A binder for this site on the HERC1 protein from unclassified Symbiodinium faced a mixed chemical problem. Hydrophobic side chains projected from a surface made largely of strands, with charged and amide groups close around them. Covering the greasy part meant also taking water away from polar groups, which is costly unless they find new partners.

The target sequence was: MSMPVWCDKDLTIGARGTYRLNSDGTVVRDSEPSGDEDLHLKDDGTGLEEDPVKTTSIRHEGTWQALEEEGKVSVNFRTTIRTKSDGQTVSEGTNMFETLQWRGDAFED

The starting antibody Fv was: VH: EVQLVESGGGLVKPGGSLKLSCAASGFTVGYRFMSWVRQTPEKRLEWVAMIFPLEDEAYYPDSVKGRFTISRDNAKNTLYLQMSSLRSEDTAMYYCARLYDENALEYWGQGTLVTVSS VL: DIQMTQSPASQSASLGESVTITCLASQTIDDYLAWYQQKPGKSPQLLIYAASNLADGVPSRFSGSGSGTKFSFKISSLQAEDFVSYYCQQTFSTPFTFGGGTKLEIK

All structures and effects described here came from computation, and none was measured in an experiment. Residues are numbered sequentially along each chain, not by an antibody convention.

## Variant 1

The starting design received three changes: E to D at heavy-chain position 55, N to Q at heavy-chain position 103, and F to W at light-chain position 92. The original residues had, respectively, rested against target Q65, hydrogen-bonded to the target F97 backbone, and covered target M96.

The predicted effect was strongly negative, and the starting sequence remained the working design. The variant could not be placed reliably on the target, leaving the cause unknown.

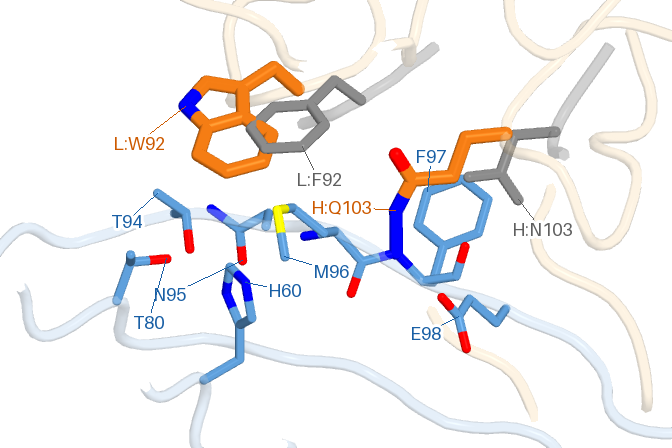
Light-chain F92W and heavy-chain N103Q are shown with target M96 and F97, old side chains in gray, new ones in orange and target residues in blue. Throughout, dashed lines are the polar contacts of just the one model drawn; only those that persist from model to model count as bonds in the text.

## Variant 2

Y to F at heavy-chain position 59, in CDR-H2, accompanied S to Q at light-chain position 93, in CDR-L3. The tyrosine had hydrogen-bonded to target N76, R78 and N95, while the serine grazed target T94 through M96.

This was a far better predicted binder and became the working design. The phenylalanine lost those hydrogen bonds but still lay against target N95 and F97, the glutamine made only glancing contacts, and heavy-chain F52 gained packing against target Q65 and S74. Perhaps the hydroxyl's bonds had not repaid the cost of burying it, although neither change was tested alone.

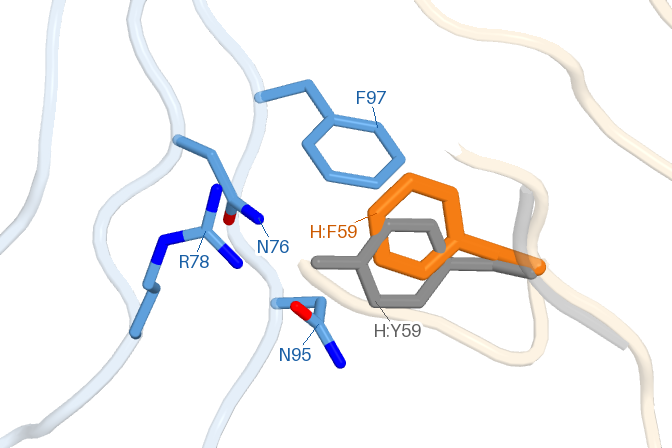
Heavy-chain Y59F is shown with target N76, R78, N95 and F97.

## Variant 3

The changes were T to R at heavy-chain position 28, E to W at heavy-chain position 102, and F to Y at light-chain position 92. The threonine had no lasting contact, the glutamate formed a salt bridge with target R16, and the phenylalanine covered target M96.

Together they were predicted to impair binding severely and were discarded. No dependable model of the complex emerged to explain why.

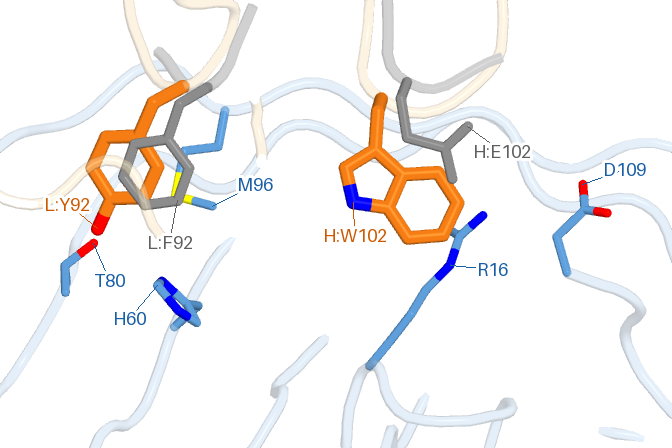
Light-chain F92Y and heavy-chain E102W appear with target R16, M96 and D109.

## Variant 4

Y to N at heavy-chain position 31 replaced a ring touching target E69 and E70, and F to V at heavy-chain position 52 replaced one spanning target Q65, S74, V75, N76 and F97. F to Y at light-chain position 92, over target M96, came with them.

Predicted binding improved, and all three were carried forward. The asparagine hydrogen-bonded to both helical glutamates, the valine kept only target F97, and the tyrosine stayed on target M96. Light-chain F96 lost its packing against target F97. Since packing shrank overall, one plausible source of the gain was that an amide suited the acidic helix better than a ring did.

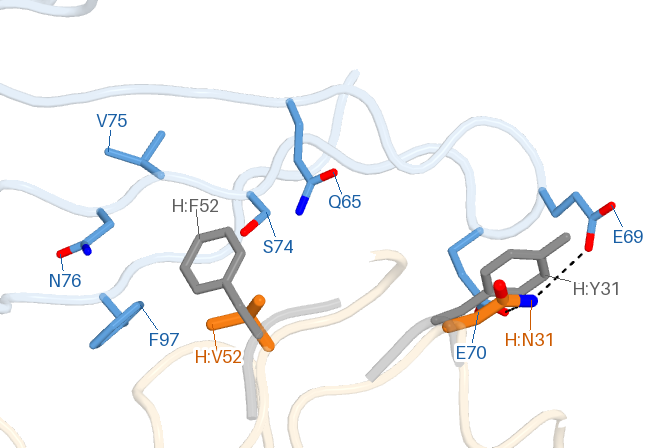
Heavy-chain F52V and Y31N appear with target E69, E70, N76 and F97.

## Variant 5

The heavy chain took L to I at position 54, E to D at position 55, and E to W at position 102. The leucine had lain against target Q65 and L67, the first glutamate brushed Q65, and the second paired with target R16.

The result was a better predicted binder and the new working design. The isoleucine kept only target Q65, the aspartate brushed it, and the tryptophan grazed target R16 and D109. Heavy-chain N31 also lost its packing against target E70. These thinner contacts did not explain the gain, but suggested that the salt bridge was dispensable.

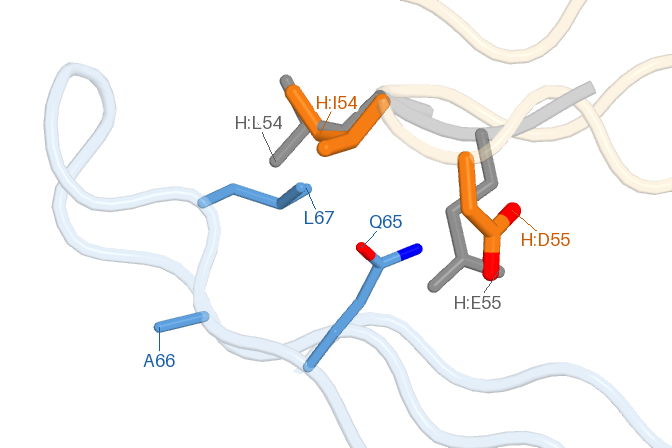
Heavy-chain L54I and E55D are drawn with target Q65 and L67.

## Variant 6

In the light chain, T to V at position 91 altered a residue without a stable target partner, and F to Y at position 96 altered one that skimmed target F97.

Predicted binding was essentially unchanged, so the working design stood. Both new residues behaved like the old, probably because neither position was closely engaged.

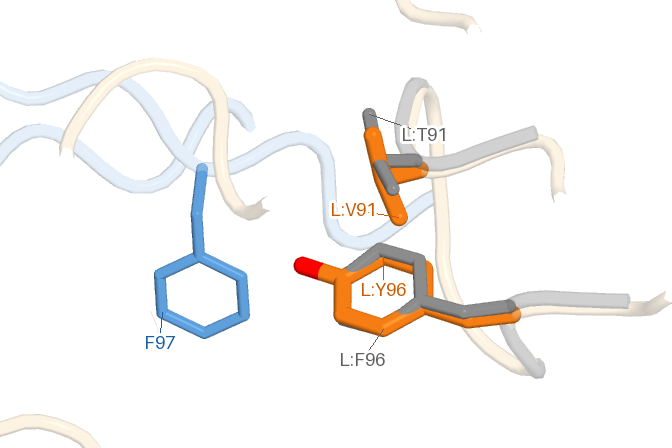
Light-chain F96Y and T91V are drawn with target F97.

## Variant 7

This variant combined T to R at heavy-chain position 28, D to N at light-chain position 31, and F to Y at light-chain position 96. Only the phenylalanine had touched the target, lightly at F97; the aspartate no longer held its original salt bridge to target R16.

The set was dropped after a large negative predicted effect. The tyrosine hydrogen-bonded to the target N95 backbone, the other two made no lasting contact, and heavy-chain R32 lost its salt bridge to target E70. As the tyrosine had been tolerated in variant 6, the two changes in charge were the likelier cause.

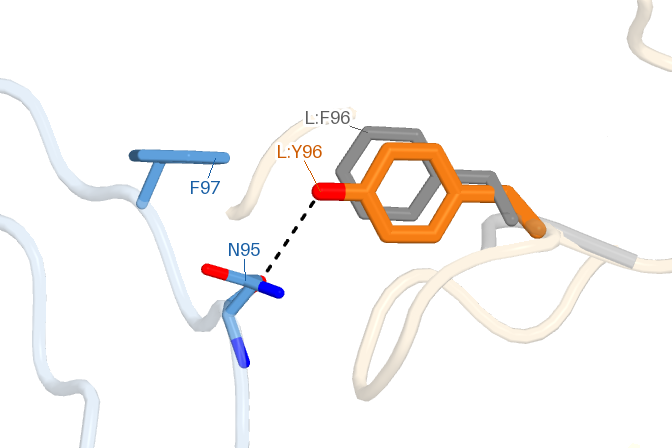
Light-chain F96Y is shown with target N95 and F97.

## Variant 8

V to F at heavy-chain position 52 and E to Y at heavy-chain position 57 joined Q to N at light-chain position 93. The valine had touched target F97, the glutamate paired with target R78, and the glutamine by now leaned on target M96.

This much poorer predicted binder was set aside. Its placement was uncertain, though removing the charge opposite target R78 may have contributed.

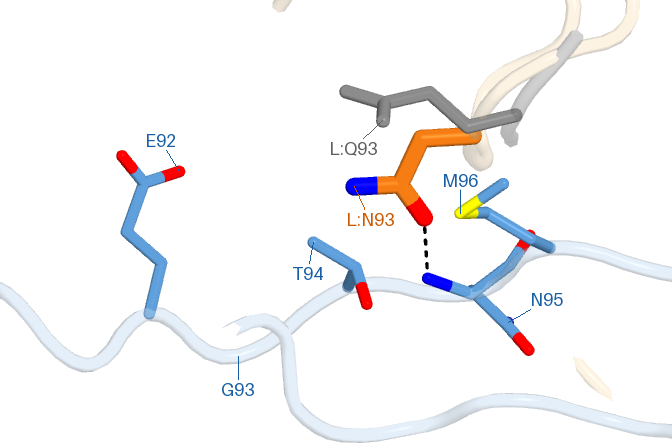
Light-chain Q93N appears with target T94, N95 and M96.

## Variant 9

P to M at heavy-chain position 53 was paired with Y to F at light-chain position 32. The proline had rested on target L67 and made a backbone hydrogen bond to target Q65, while the tyrosine hydrogen-bonded to target R16.

Predicted binding fell sharply, and neither change was kept. The methionine still reached target L67 and the phenylalanine lay against target E98, but both hydrogen bonds were gone. Losing proline's rigidity may also have loosened CDR-H2.

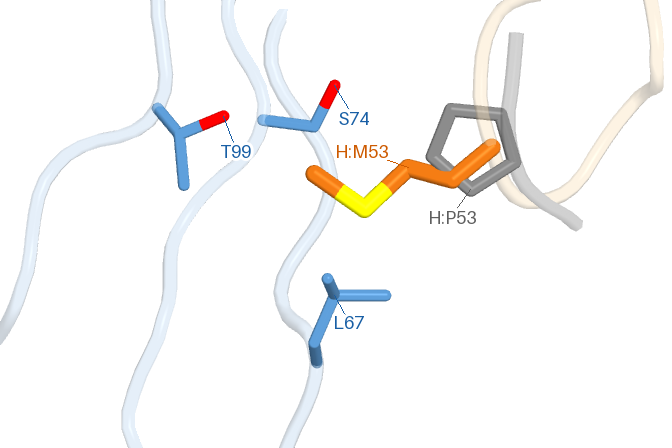
Heavy-chain P53M is drawn with target L67, S74 and T99.

## Variant 10

E to S at heavy-chain position 57 replaced the partner of target R78, and T to S at light-chain position 28 trimmed a residue lying against target D36 and E37.

The pair was predicted to impair binding greatly and was rejected. The heavy-chain serine made no stable contact and the light-chain serine kept only target D36. The missing salt bridge seemed the likeliest cause.

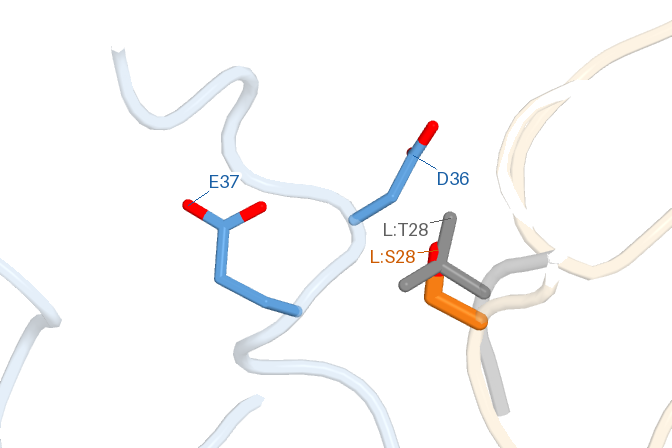
Light-chain T28S is shown with target D36 and E37.

## Variant 11

Next came R to K at heavy-chain position 32 and Y to Q at light-chain position 92. The arginine had paired with target E70 near the like-charged target K72, and the tyrosine covered target M96.

The predicted effect was neutral, leaving the working design in place. Lysine preserved the salt bridge, while glutamine kept target M96 and added a backbone hydrogen bond to target F97. Light-chain position 92 apparently did not need a ring.

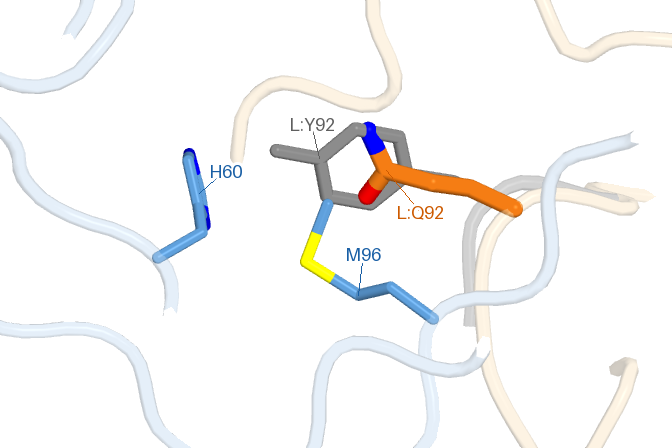
Light-chain Y92Q appears with target H60 and M96.

## Variant 12

The changes were E to N at heavy-chain position 57, W to F at heavy-chain position 102, and Y to F at light-chain position 92. The old residues had, in order, paired with target R78, grazed target R16 and D109, and covered target M96.

This was a poorer predicted binder and was not adopted. The phenylalanines packed against target R16 and M96, but the asparagine scarcely reached target R78. Heavy-chain R32 and P53 also lost their polar links to target E70 and Q65. A neutral amide probably could not stand in for the carboxylate.

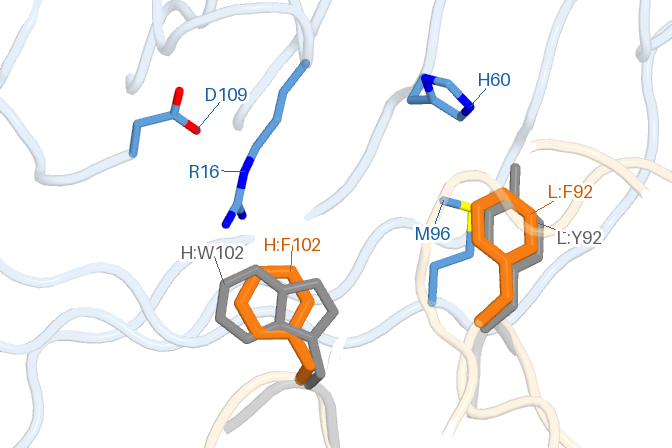
Light-chain Y92F and heavy-chain W102F appear with target R16, M96 and D109.

## Variant 13

The heavy chain received P to I at position 53, D to E at position 55, and F to L at position 59. The proline had engaged target Q65 and L67, the aspartate brushed Q65, and the phenylalanine covered target N95 and F97.

A steep loss of predicted binding ruled the set out. The isoleucine kept target L67 without the backbone hydrogen bond, the glutamate lost contact, and the leucine kept both partners. Altered loop shape or the loss of a flat ring could have been responsible.

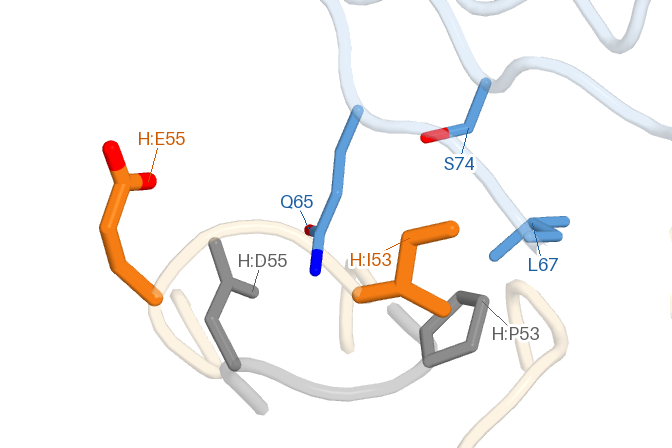
Heavy-chain P53I and D55E are drawn with target Q65, L67 and S74.

## Variant 14

V to I at heavy-chain position 52 and D to N at heavy-chain position 101 accompanied Y to R at light-chain position 92. The old residues had touched target F97, K72 (faintly) and M96, respectively.

Predicted binding hardly moved, and the working design was retained. The isoleucine kept target F97, the asparagine lost contact, and the arginine lay on target M96 and paired with target E98, though close to target R29. Heavy-chain R32 lost its salt bridge and heavy-chain P53 its contacts, so gains and losses may have cancelled.

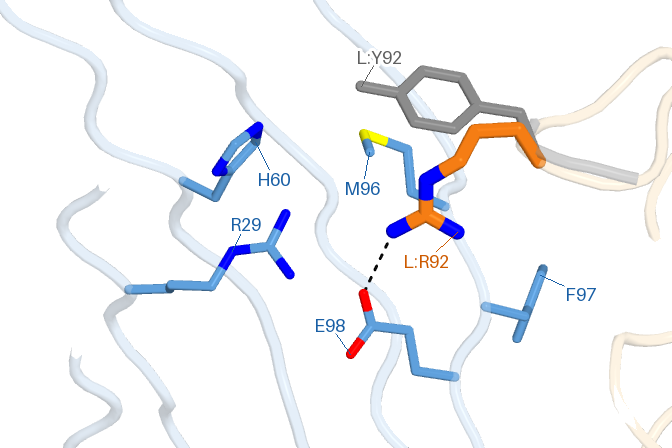
Light-chain Y92R is shown with target R29, M96 and E98.

## Variant 15

F to Y at heavy-chain position 59 came with two light-chain changes, Q to M at position 93 and T to I at position 94. The glutamine had touched target M96 and the other two target N95 and F97, with the threonine also bonding backbone to backbone with N95.

The predicted effect was heavily negative, and nothing was kept. No reliable arrangement emerged, though the variant did alter both positions that had changed in variant 2.

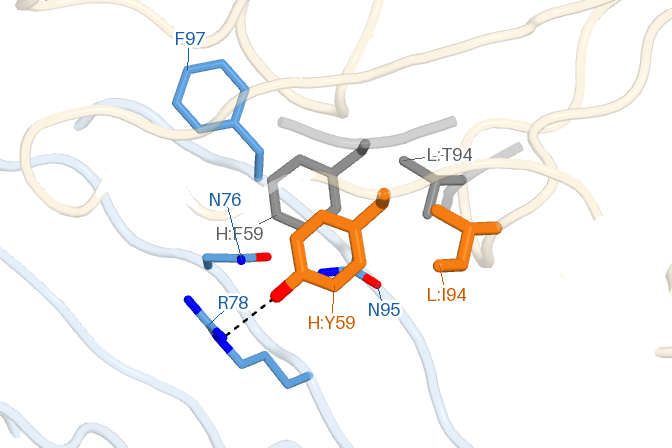
Heavy-chain F59Y and light-chain T94I appear with target N76, R78, N95 and F97.

## Variant 16

The light chain took Y to M at position 92, over target M96, and T to R at position 94, against target N95 and F97.

These were predicted to impair binding badly and were discarded. The contacts could not be established, but a long, charged arginine may not have fitted where threonine sat close to the target backbone.

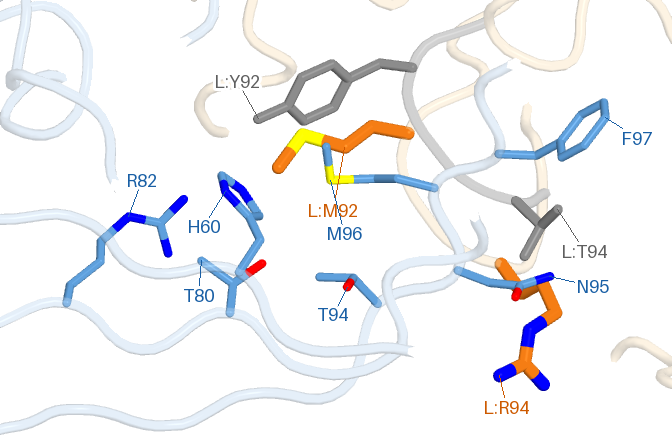
Light-chain Y92M and T94R are drawn with target N95, M96 and F97.

## Variant 17

W to G at heavy-chain position 102 joined T to F at light-chain position 28 and T to H at light-chain position 94. The tryptophan had grazed target R16 and D109, the first threonine met target D36 and E37, and the second met target N95 and F97.

The variant was a far poorer predicted binder and was dropped. Without a trustworthy placement, crowding at light-chain position 94 remained only a suspicion.

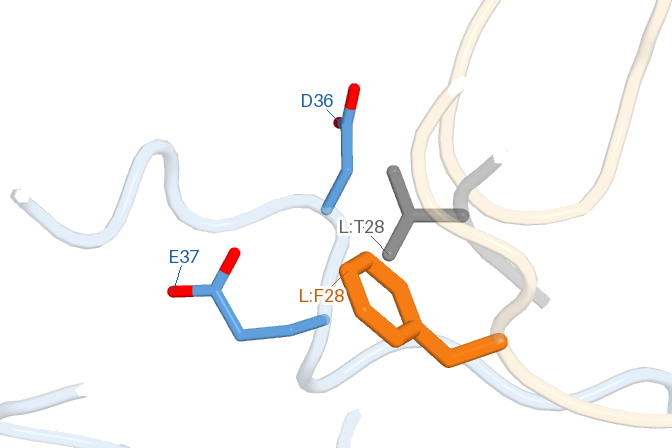
Light-chain T28F is shown with target D36 and E37.

## What the predictions favored

The best design was variant 5, which also carried the changes from variants 2 and 4 and was a far better predicted binder than the start. Its sequence was: VH: EVQLVESGGGLVKPGGSLKLSCAASGFTVGNRFMSWVRQTPEKRLEWVAMIVPIDDEAFYPDSVKGRFTISRDNAKNTLYLQMSSLRSEDTAMYYCARLYDWNALEYWGQGTLVTVSS VL: DIQMTQSPASQSASLGESVTITCLASQTIDDYLAWYQQKPGKSPQLLIYAASNLADGVPSRFSGSGSGTKFSFKISSLQAEDFVSYYCQQTYQTPFTFGGGTKLEIK

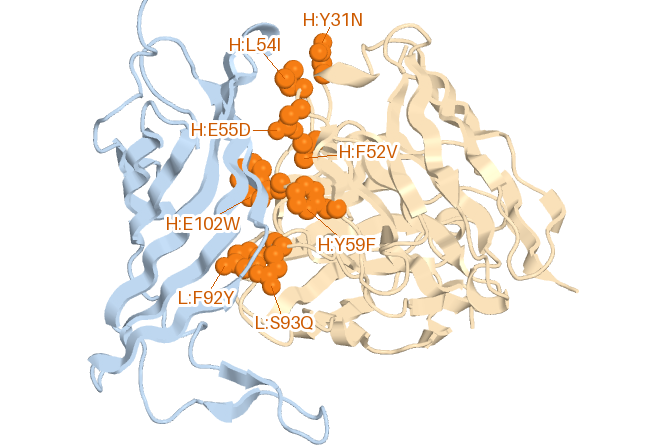
The final complex is shown with the target in pale blue, the binder in pale orange, and side chains that differ from the start as orange spheres.

The predictions favored a hydrophobic cradle around target F97, built from heavy-chain F33, M50, V52 and F59. Beside it, compact light-chain T94 and heavy-chain N103 hydrogen-bonded to the target backbone. Around this core they favored an acid at heavy-chain position 57 facing target R78, and proline at heavy-chain position 53 against target L67. There was more freedom at heavy-chain position 32, where arginine or lysine paired with target E70, and at light-chain position 92, where rings or long polar side chains covered target M96.

The changes to avoid were enlarging light-chain T94, neutralizing heavy-chain E57 and replacing heavy-chain P53. Every variant that did one of these was a poorer predicted binder, although each carried other changes too.